# Mutating a minibinder against a bacterial DUF433 domain-containing protein

Target sequence: MHNNKILYNGLKIERTDHPHIVRVSGVGGGEPIIMGTRIMVRTIIEQYQMGSSVEEILWDYPNLTSAQVHDALSYYHDHKAEMDAILAQATYEYWQPVILQLGTHHAKTVSQ

Starting binder: MNKKYKELVELAKKHLDDEETIKEFVEIARNAKKGPPILGAIELLEASLENVEEDSELAKEIREAIEELKEKLKQ

Computed backbone of the complex, before any changes:
Amino acid sequence: MHNNKILYNGLKIERTDHPHIVRVSGVGGGEPIIMGTRIMVRTIIEQYQMGSSVEEILWDYPNLTSAQVHDALSYYHDHKAEMDAILAQATYEYWQPVILQLGTHHAKTVSQ
Amino acid sequence: MNKKYKELVELAKKHLDDEETIKEFVEIARNAKKGPPILGAIELLEASLENVEEDSELAKEIREAIEELKEKLKQ
Repeated sequence: MHNNKILYNGLKIERTDHPHIVRVSGVGGGEPIIMGTRIMVRTIIEQYQMGSSVEEILWDYPNLTSAQVHDALSYYHDHKAEMDAILAQATYEYWQPVILQLGTHHAKTVSQ
Repeated sequence: MNKKYKELVELAKKHLDDEETIKEFVEIARNAKKGPPILGAIELLEASLENVEEDSELAKEIREAIEELKEKLKQ
């Protein structure tokens, strides 16, 4: 928190309607992040949707406060369309190369 | 449905089009953990069923994988 200028390489902090959630161009691709960190709101939402409790998230990210984690969850609900689009894009980026590689690998194997 | 999800589903239907490829995908999807979105894995497994005989052992395996992932989401 104290050295946000160093943490963000002097890049501008764009505040949101949530006190713990900001955007910094070039950090997390400009996605919403928890202020004072490089942790994306998306990361918190992914952990929560996979069944992690807030308490378990705090164990995994011991430098976060309960207020920060709850603010990320609250941000998701206030900005659901934005966050759902971010999550869908992240899902696409993860699975697309897996599917393409399976299709390409199988075709190569069969032709041999 | 989100445009990116639609694109991903169509990609899966196109490339997960034979039994061996689908079996490989099922194992990868079954092991989805932190990092990869489990909801995406469930949708892609559901899409792959279109290329599988409904009463086959593979269809049964896919449905089992989907239920396992849904149970993870409930936690």

All structures and effects described here are computed predictions of the binding interface, not measurements.

## Along the target surface from Ala88 to Leu102

Trial 1. Swap in Lys4→Leu, Thr21→Ser and Pro36→Asn, and the binder is predicted to end up much weaker than the starting design. Originally, Lys4 in helix 1 rests against target Ala88, Gln89 and Tyr92, Thr21 in helix 2 against target Leu102, and Pro36 in helix 3 against target Tyr94. The variant has no reliable bound structure, and no single mutation can be blamed. The starting design remains the incumbent.

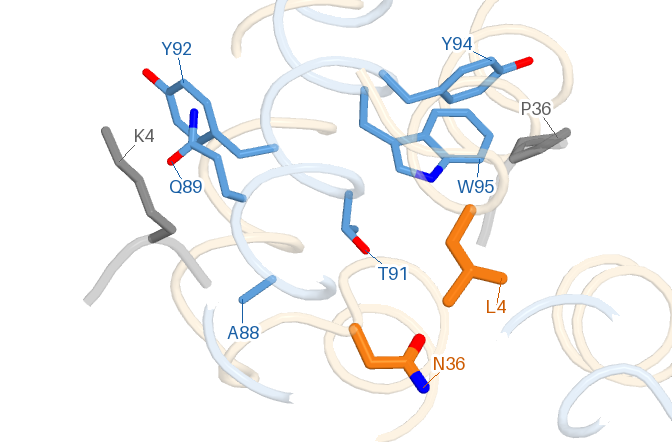
Pro36→Asn and Lys4→Leu, overlaid on the earlier pose near target Ala88, Tyr92 and Tyr94, with old side chains gray, new ones orange and target residues blue. Dashes in these pictures mark polar contacts in a single prediction; the text follows the consensus of the predictions, so the two can differ.

Trial 2. Should the binder carry Leu11→Phe and Gln75→Leu, its predicted affinity holds about steady. In helix 1, Phe11 meets the same target residues as leucine: Gln96, Ile99 and Leu100. The terminal Gln75 only grazes target Gly51 and Ser52, and Leu75 finds no lasting partner. Position 11 seems to accept a larger hydrophobic group without profiting from it. The incumbent stays.

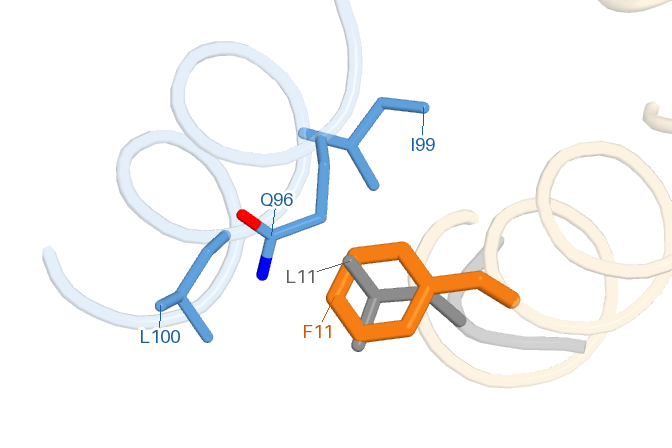
Leu11→Phe beside target Gln96, Ile99 and Leu100.

Trial 3. The mutations are His15→Thr, Glu24→Ala and Gly35→Tyr, and the modelled hold on the target is neither tighter nor looser. Thr15 keeps target Ile99 but gives up Leu100, and Ala24 largely withdraws from target Leu102. Where Gly35 only skimmed target Glu46, tyrosine lies against Glu46, Gln49 and Met50 and hydrogen-bonds to Gln49. Gains and losses may cancel. None of these is kept.

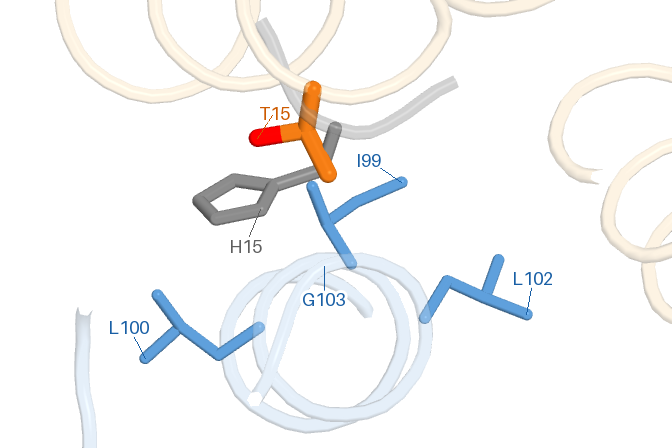
His15→Thr near target Ile99 and Leu100.

## Helix 3 and the surroundings of target Trp95

Trial 4. The predicted effect of Tyr5→Asp, Pro37→Val and Gly40→Ala is stronger binding. Like the proline, Val37 touches target Tyr94 and makes a backbone hydrogen bond to Trp95, but it trades contact with Thr91 for contact with Trp95. Asp5 mostly abandons the tyrosine's contacts with target Ala88 and Thr91, while Ala40, like glycine, only brushes target Thr91 and Trp95. Elsewhere, binder Leu16 reaches target Leu102, and binder Pro36 reaches target Glu46.

Valine's branched hydrocarbon suits an aromatic neighbour, and alanine generally steadies a helix better than glycine, but the credit cannot be divided. This variant becomes the incumbent.

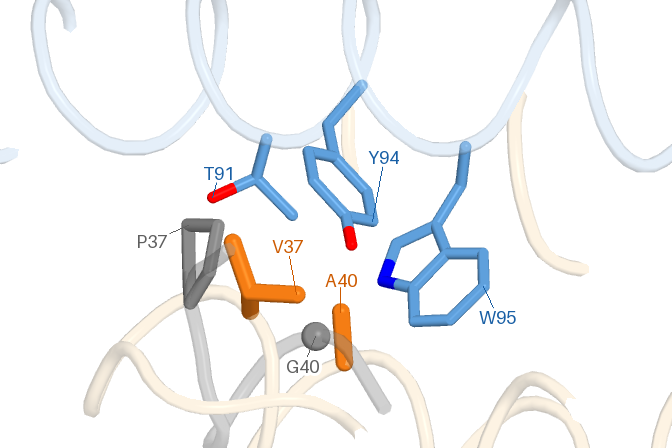
Pro37→Val and Gly40→Ala beside target Thr91, Tyr94 and Trp95.

Trial 5. Swap in Ala41→Leu and the binder ends up far weaker in the prediction, with no dependable placement on the target. Ala41, in helix 3, already touches target Trp95. There is probably room for a methyl group here but not for leucine. Alanine stays.

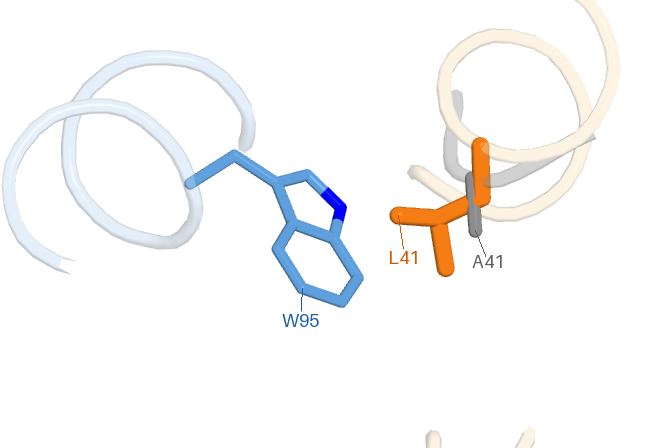
Ala41→Leu, overlaid on the earlier pose beside target Trp95.

Trial 6. Should the binder carry Leu16→Asp and Gly35→Pro, its affinity is expected to fall sharply. In the incumbent, loop residue Leu16 covers target Ile99 and Leu102, and Gly35 lightly touches target Glu46, Gln49 and Met50. The variant's binding mode is uncertain. A carboxylate against hydrocarbon, or a stiffened backbone at the start of helix 3, could each be responsible. Both mutations are dropped.

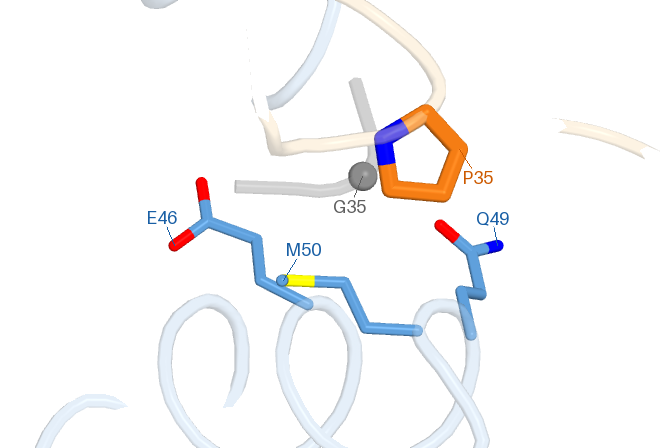
Gly35→Pro near target Glu46, Gln49 and Met50.

Trial 7. With Ala29→Trp and Leu44→Glu, the modelled hold is much looser, and no trustworthy complex emerges. Ala29 in helix 2 sits at the edge of target Trp95, and Leu44 in helix 3 lies against target Trp95 and Ile99. The pair adds both bulk and charge to a hydrophobic region, and either might disrupt it. The incumbent stands.

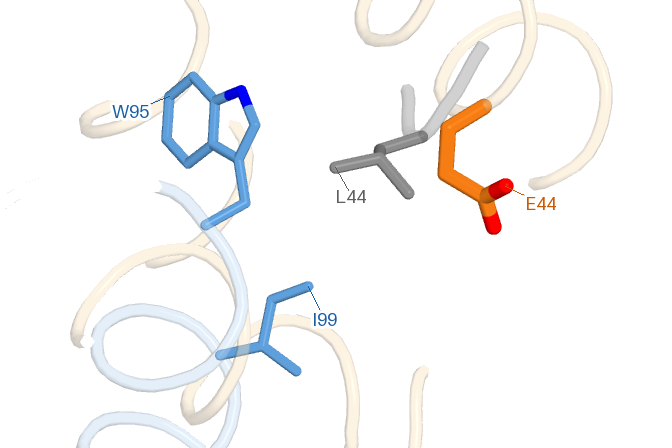
Leu44→Glu, overlaid on the earlier pose beside target Trp95 and Ile99.

## Contacts with target Leu102, Tyr92 and Gln49

Trial 8. The likely effect of Glu24→Asp is that binding gets neither stronger nor weaker. The shorter acid in helix 2 still touches target Leu102 and adds a hydrogen bond to target His106. Meanwhile, binder Leu8 loses target Gln96, and binder Leu44 loses target Ile99. These losses may offset the new bond. Glu24 stays.

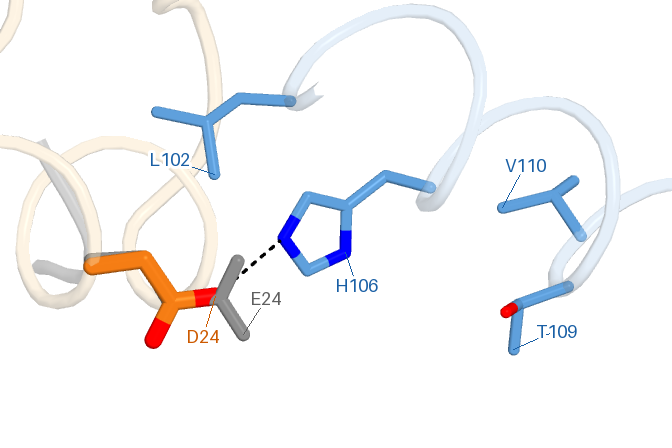
Glu24→Asp near target Leu102 and His106.

Trial 9. Swap in Leu8→Val and the computed result is a far weaker binder. Leu8 reaches from helix 1 to target Tyr92, Trp95, Gln96 and Ile99, whereas the valine variant cannot be positioned with confidence. Valine is shorter and less suited to helices, so it may underfill this site or unsettle helix 1. Leucine is retained.

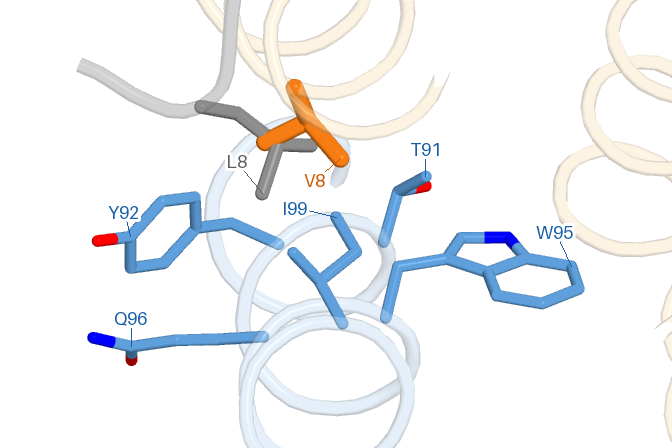
Leu8→Val among target Tyr92, Trp95, Gln96 and Ile99.

Trial 10. Should the binder carry Leu73→Tyr, its modelled affinity stays about level. Leu73, in helix 4, only skims target Gln49 and Met50. Tyrosine makes fuller contact with Gln49, but binder Leu8 and Leu44 again lose target Gln96 and Ile99, respectively. This peripheral contact apparently brings no net benefit, and the mutation is not kept.

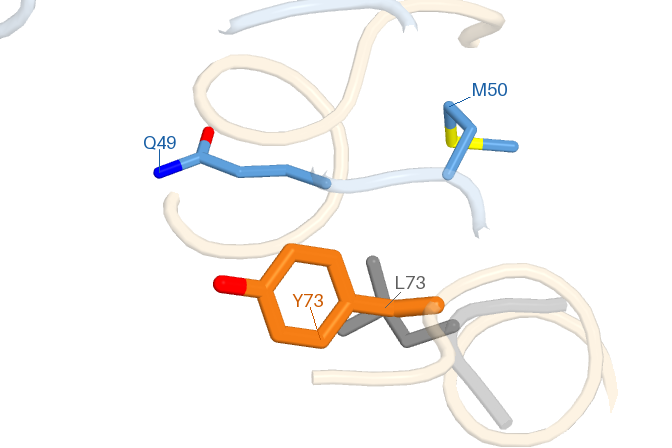
Leu73→Tyr beside target Gln49 and Met50.

Trial 11. The mutation is Glu24→Met, and the predicted hold is much looser, with no credible bound arrangement. Glu24 lies against target Leu102, which might seem a good partner for methionine. Since aspartate is tolerated here, as is alanine alongside other mutations, simply losing glutamate is an unlikely cause. The contacts do not explain the result. The incumbent stays.

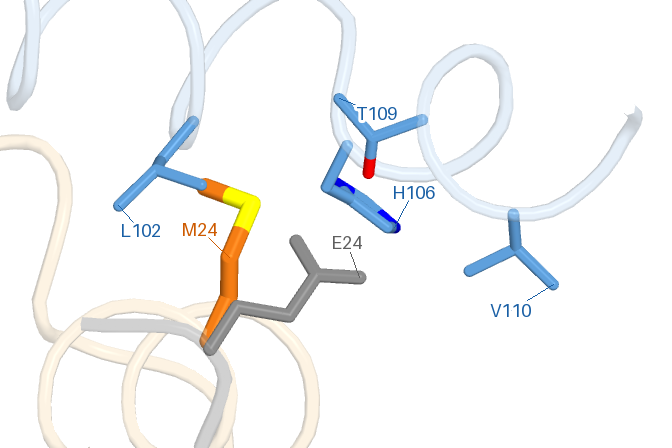
Glu24→Met, overlaid on the earlier pose near target Leu102 and His106.

## Helices 1 to 3, from target Ile99 to Glu46

Trial 12. The computed effect of Leu44→Ile is stronger binding. Leucine contacts target Trp95 and Ile99, yet isoleucine only grazes Ile99. The gains appear elsewhere: binder Ala29 settles against target Trp95, binder Gly35 forms a backbone-to-backbone hydrogen bond with target Glu46, and binder Lys72 meets target Met50. Binder Leu8 loses target Gln96 and Ile99. Moving the side chain's branch point may let the helices seat differently while keeping position 44 hydrophobic. This variant is the new incumbent.

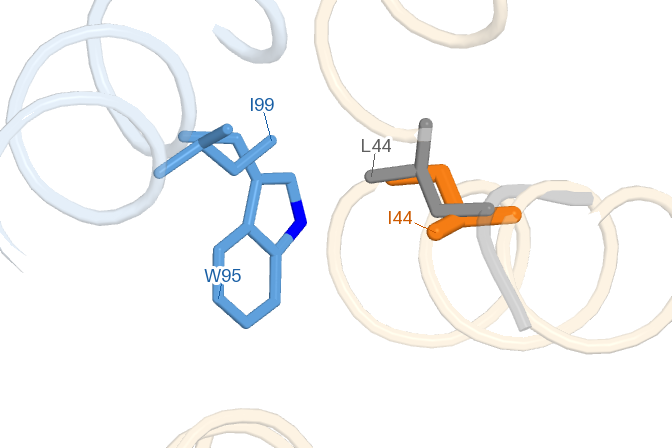
Leu44→Ile near target Trp95 and Ile99.

Trial 13. Swap in Leu11→His and the binder is predicted to end up weaker. Histidine keeps the leucine's contacts with target Gln96 and Ile99, adds Leu100, and hydrogen-bonds to the Gln96 backbone. However, binder Asp18 loses target His106, and target Glu46 loses its salt bridge with binder Lys34 and its backbone bond with binder Gly35. With phenylalanine tolerated earlier, the ring's polarity seems a likelier problem than its size. Leu11 stays.

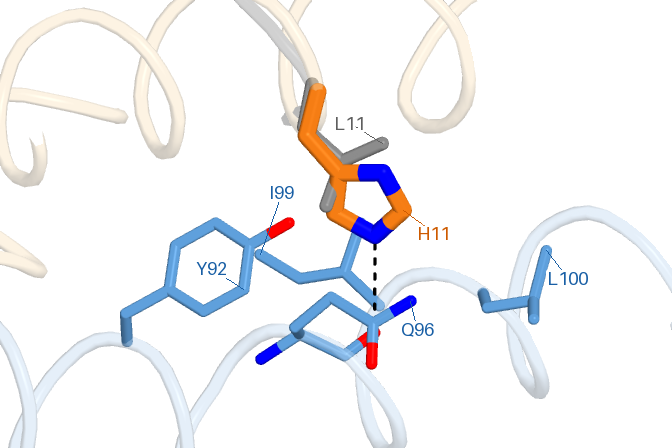
Leu11→His beside target Gln96, Ile99 and Leu100.

Trial 14. Should the binder carry Glu7→Pro, its affinity is expected to fall. Proline sits closer against target Tyr92 than glutamate does, and binder Leu11 also reaches that ring. But binder Asn2 and Lys4 lose target Ala88, and Lys4 loses Tyr92 too. Lacking a backbone amide hydrogen, proline probably distorts the start of helix 1. It is discarded.

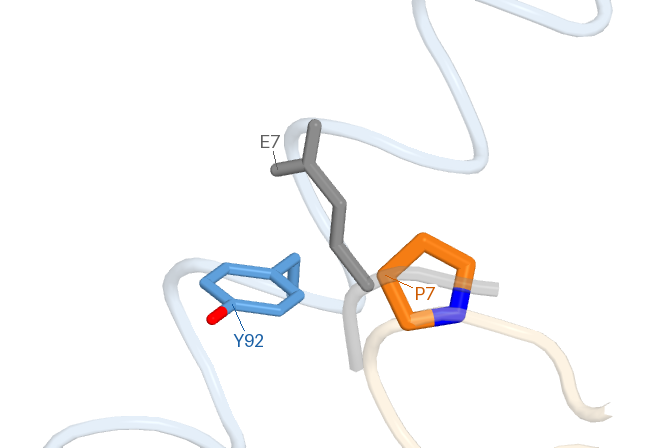
Glu7→Pro beside target Tyr92.

Trial 15. With Glu24→Lys, the modelled hold is essentially unchanged. Lysine preserves the contact with target Leu102 and adds a hydrogen bond to target His105. Either charge thus seems acceptable here, and once more a new bond to a histidine brings no net gain. Glu24 is retained.

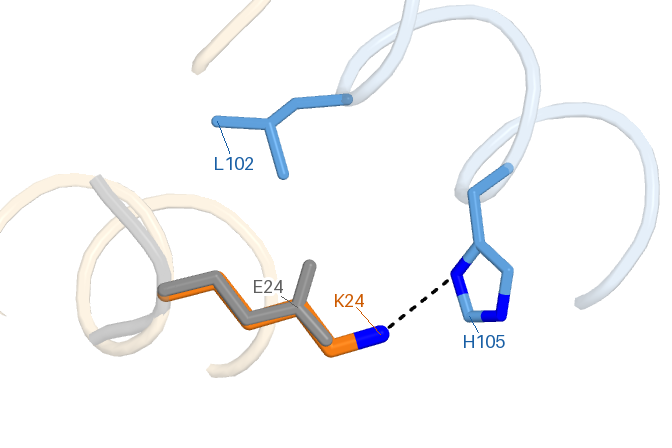
Glu24→Lys near target Leu102 and His105.

Trial 16. The predicted effect of Gly35→Tyr and Pro36→Asn is much stronger binding. Tyr35 exchanges glycine's backbone bond with target Glu46 for side-chain contact with target Gln49 and Met50. Asn36 hydrogen-bonds to Gln49, where proline only leaned against Glu46 and Gln49. Binder Lys4 gains a hydrogen bond to target Gln89 and binder Leu8 reaches target Thr91, while binder Asn2, Ala29 and Lys72 lose contacts.

An aromatic ring suits methionine, and an amide is a natural partner for glutamine. Yet Tyr35 appeared in the neutral trial 3 and Asn36 in the much poorer trial 1, so their value may depend on each other or on the surrounding sequence. Both are kept.

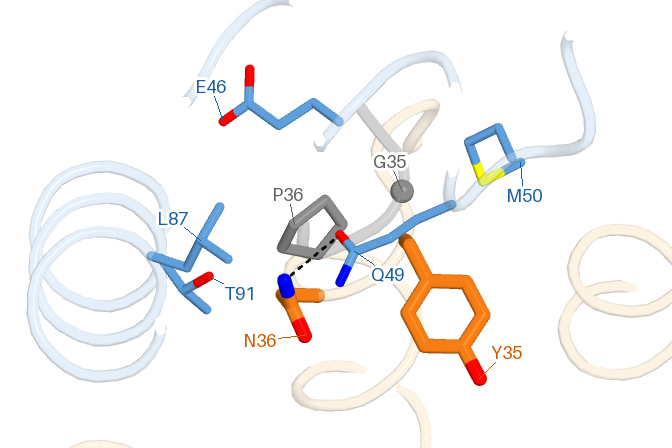
Gly35→Tyr and Pro36→Asn near target Glu46, Gln49 and Met50.

## The interface as a whole

The best design is the trial 16 variant, carrying Tyr5→Asp, Gly35→Tyr, Pro36→Asn, Pro37→Val, Gly40→Ala and Leu44→Ile. Its interface is modelled with confidence, and it is predicted to bind far better than the starting design.

Final binder: MNKKDKELVELAKKHLDDEETIKEFVEIARNAKKYNVILAAIEILEASLENVEEDSELAKEIREAIEELKEKLKQ

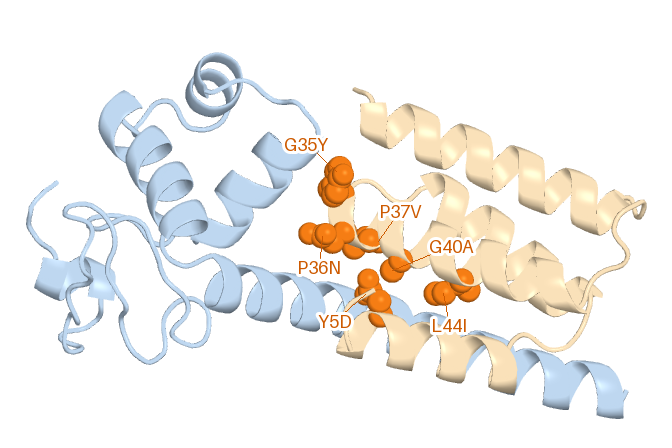
The final complex, with the target pale blue, the binder pale orange and side chains that differ from the start as orange spheres.

The predictions favor a close hydrophobic fit around target Trp95, supplied by binder Leu8, Phe25, Ile28, Val37 and Ala41. Position 8 prefers leucine to valine, position 41 does best staying small, and nearby position 44 prefers isoleucine to leucine. Toward target Ile99 and Leu100, position 11 suits leucine or phenylalanine, while binder Leu16, Phe25 and Ile28 cover target Leu102.

Around this centre, the favored design pairs binder Tyr35 and Asn36 with the target's Gln49 and Met50 patch. It also has hydrogen bonds from binder Lys4 to target Gln89 and binder Asp18 to target His106, and a salt bridge from binder Lys34 to target Glu46. Position 24 accepts either charge.

The predictions argue against proline at binder position 7, valine at 8, histidine at 11, methionine at 24 and leucine at 41. Acids at 16 or 44, tryptophan at 29 and proline at 35 are also suspect, though each was tried only with another mutation. An added contact or hydrogen bond does not by itself bring a predicted gain, so each mutation is best judged across the whole interface.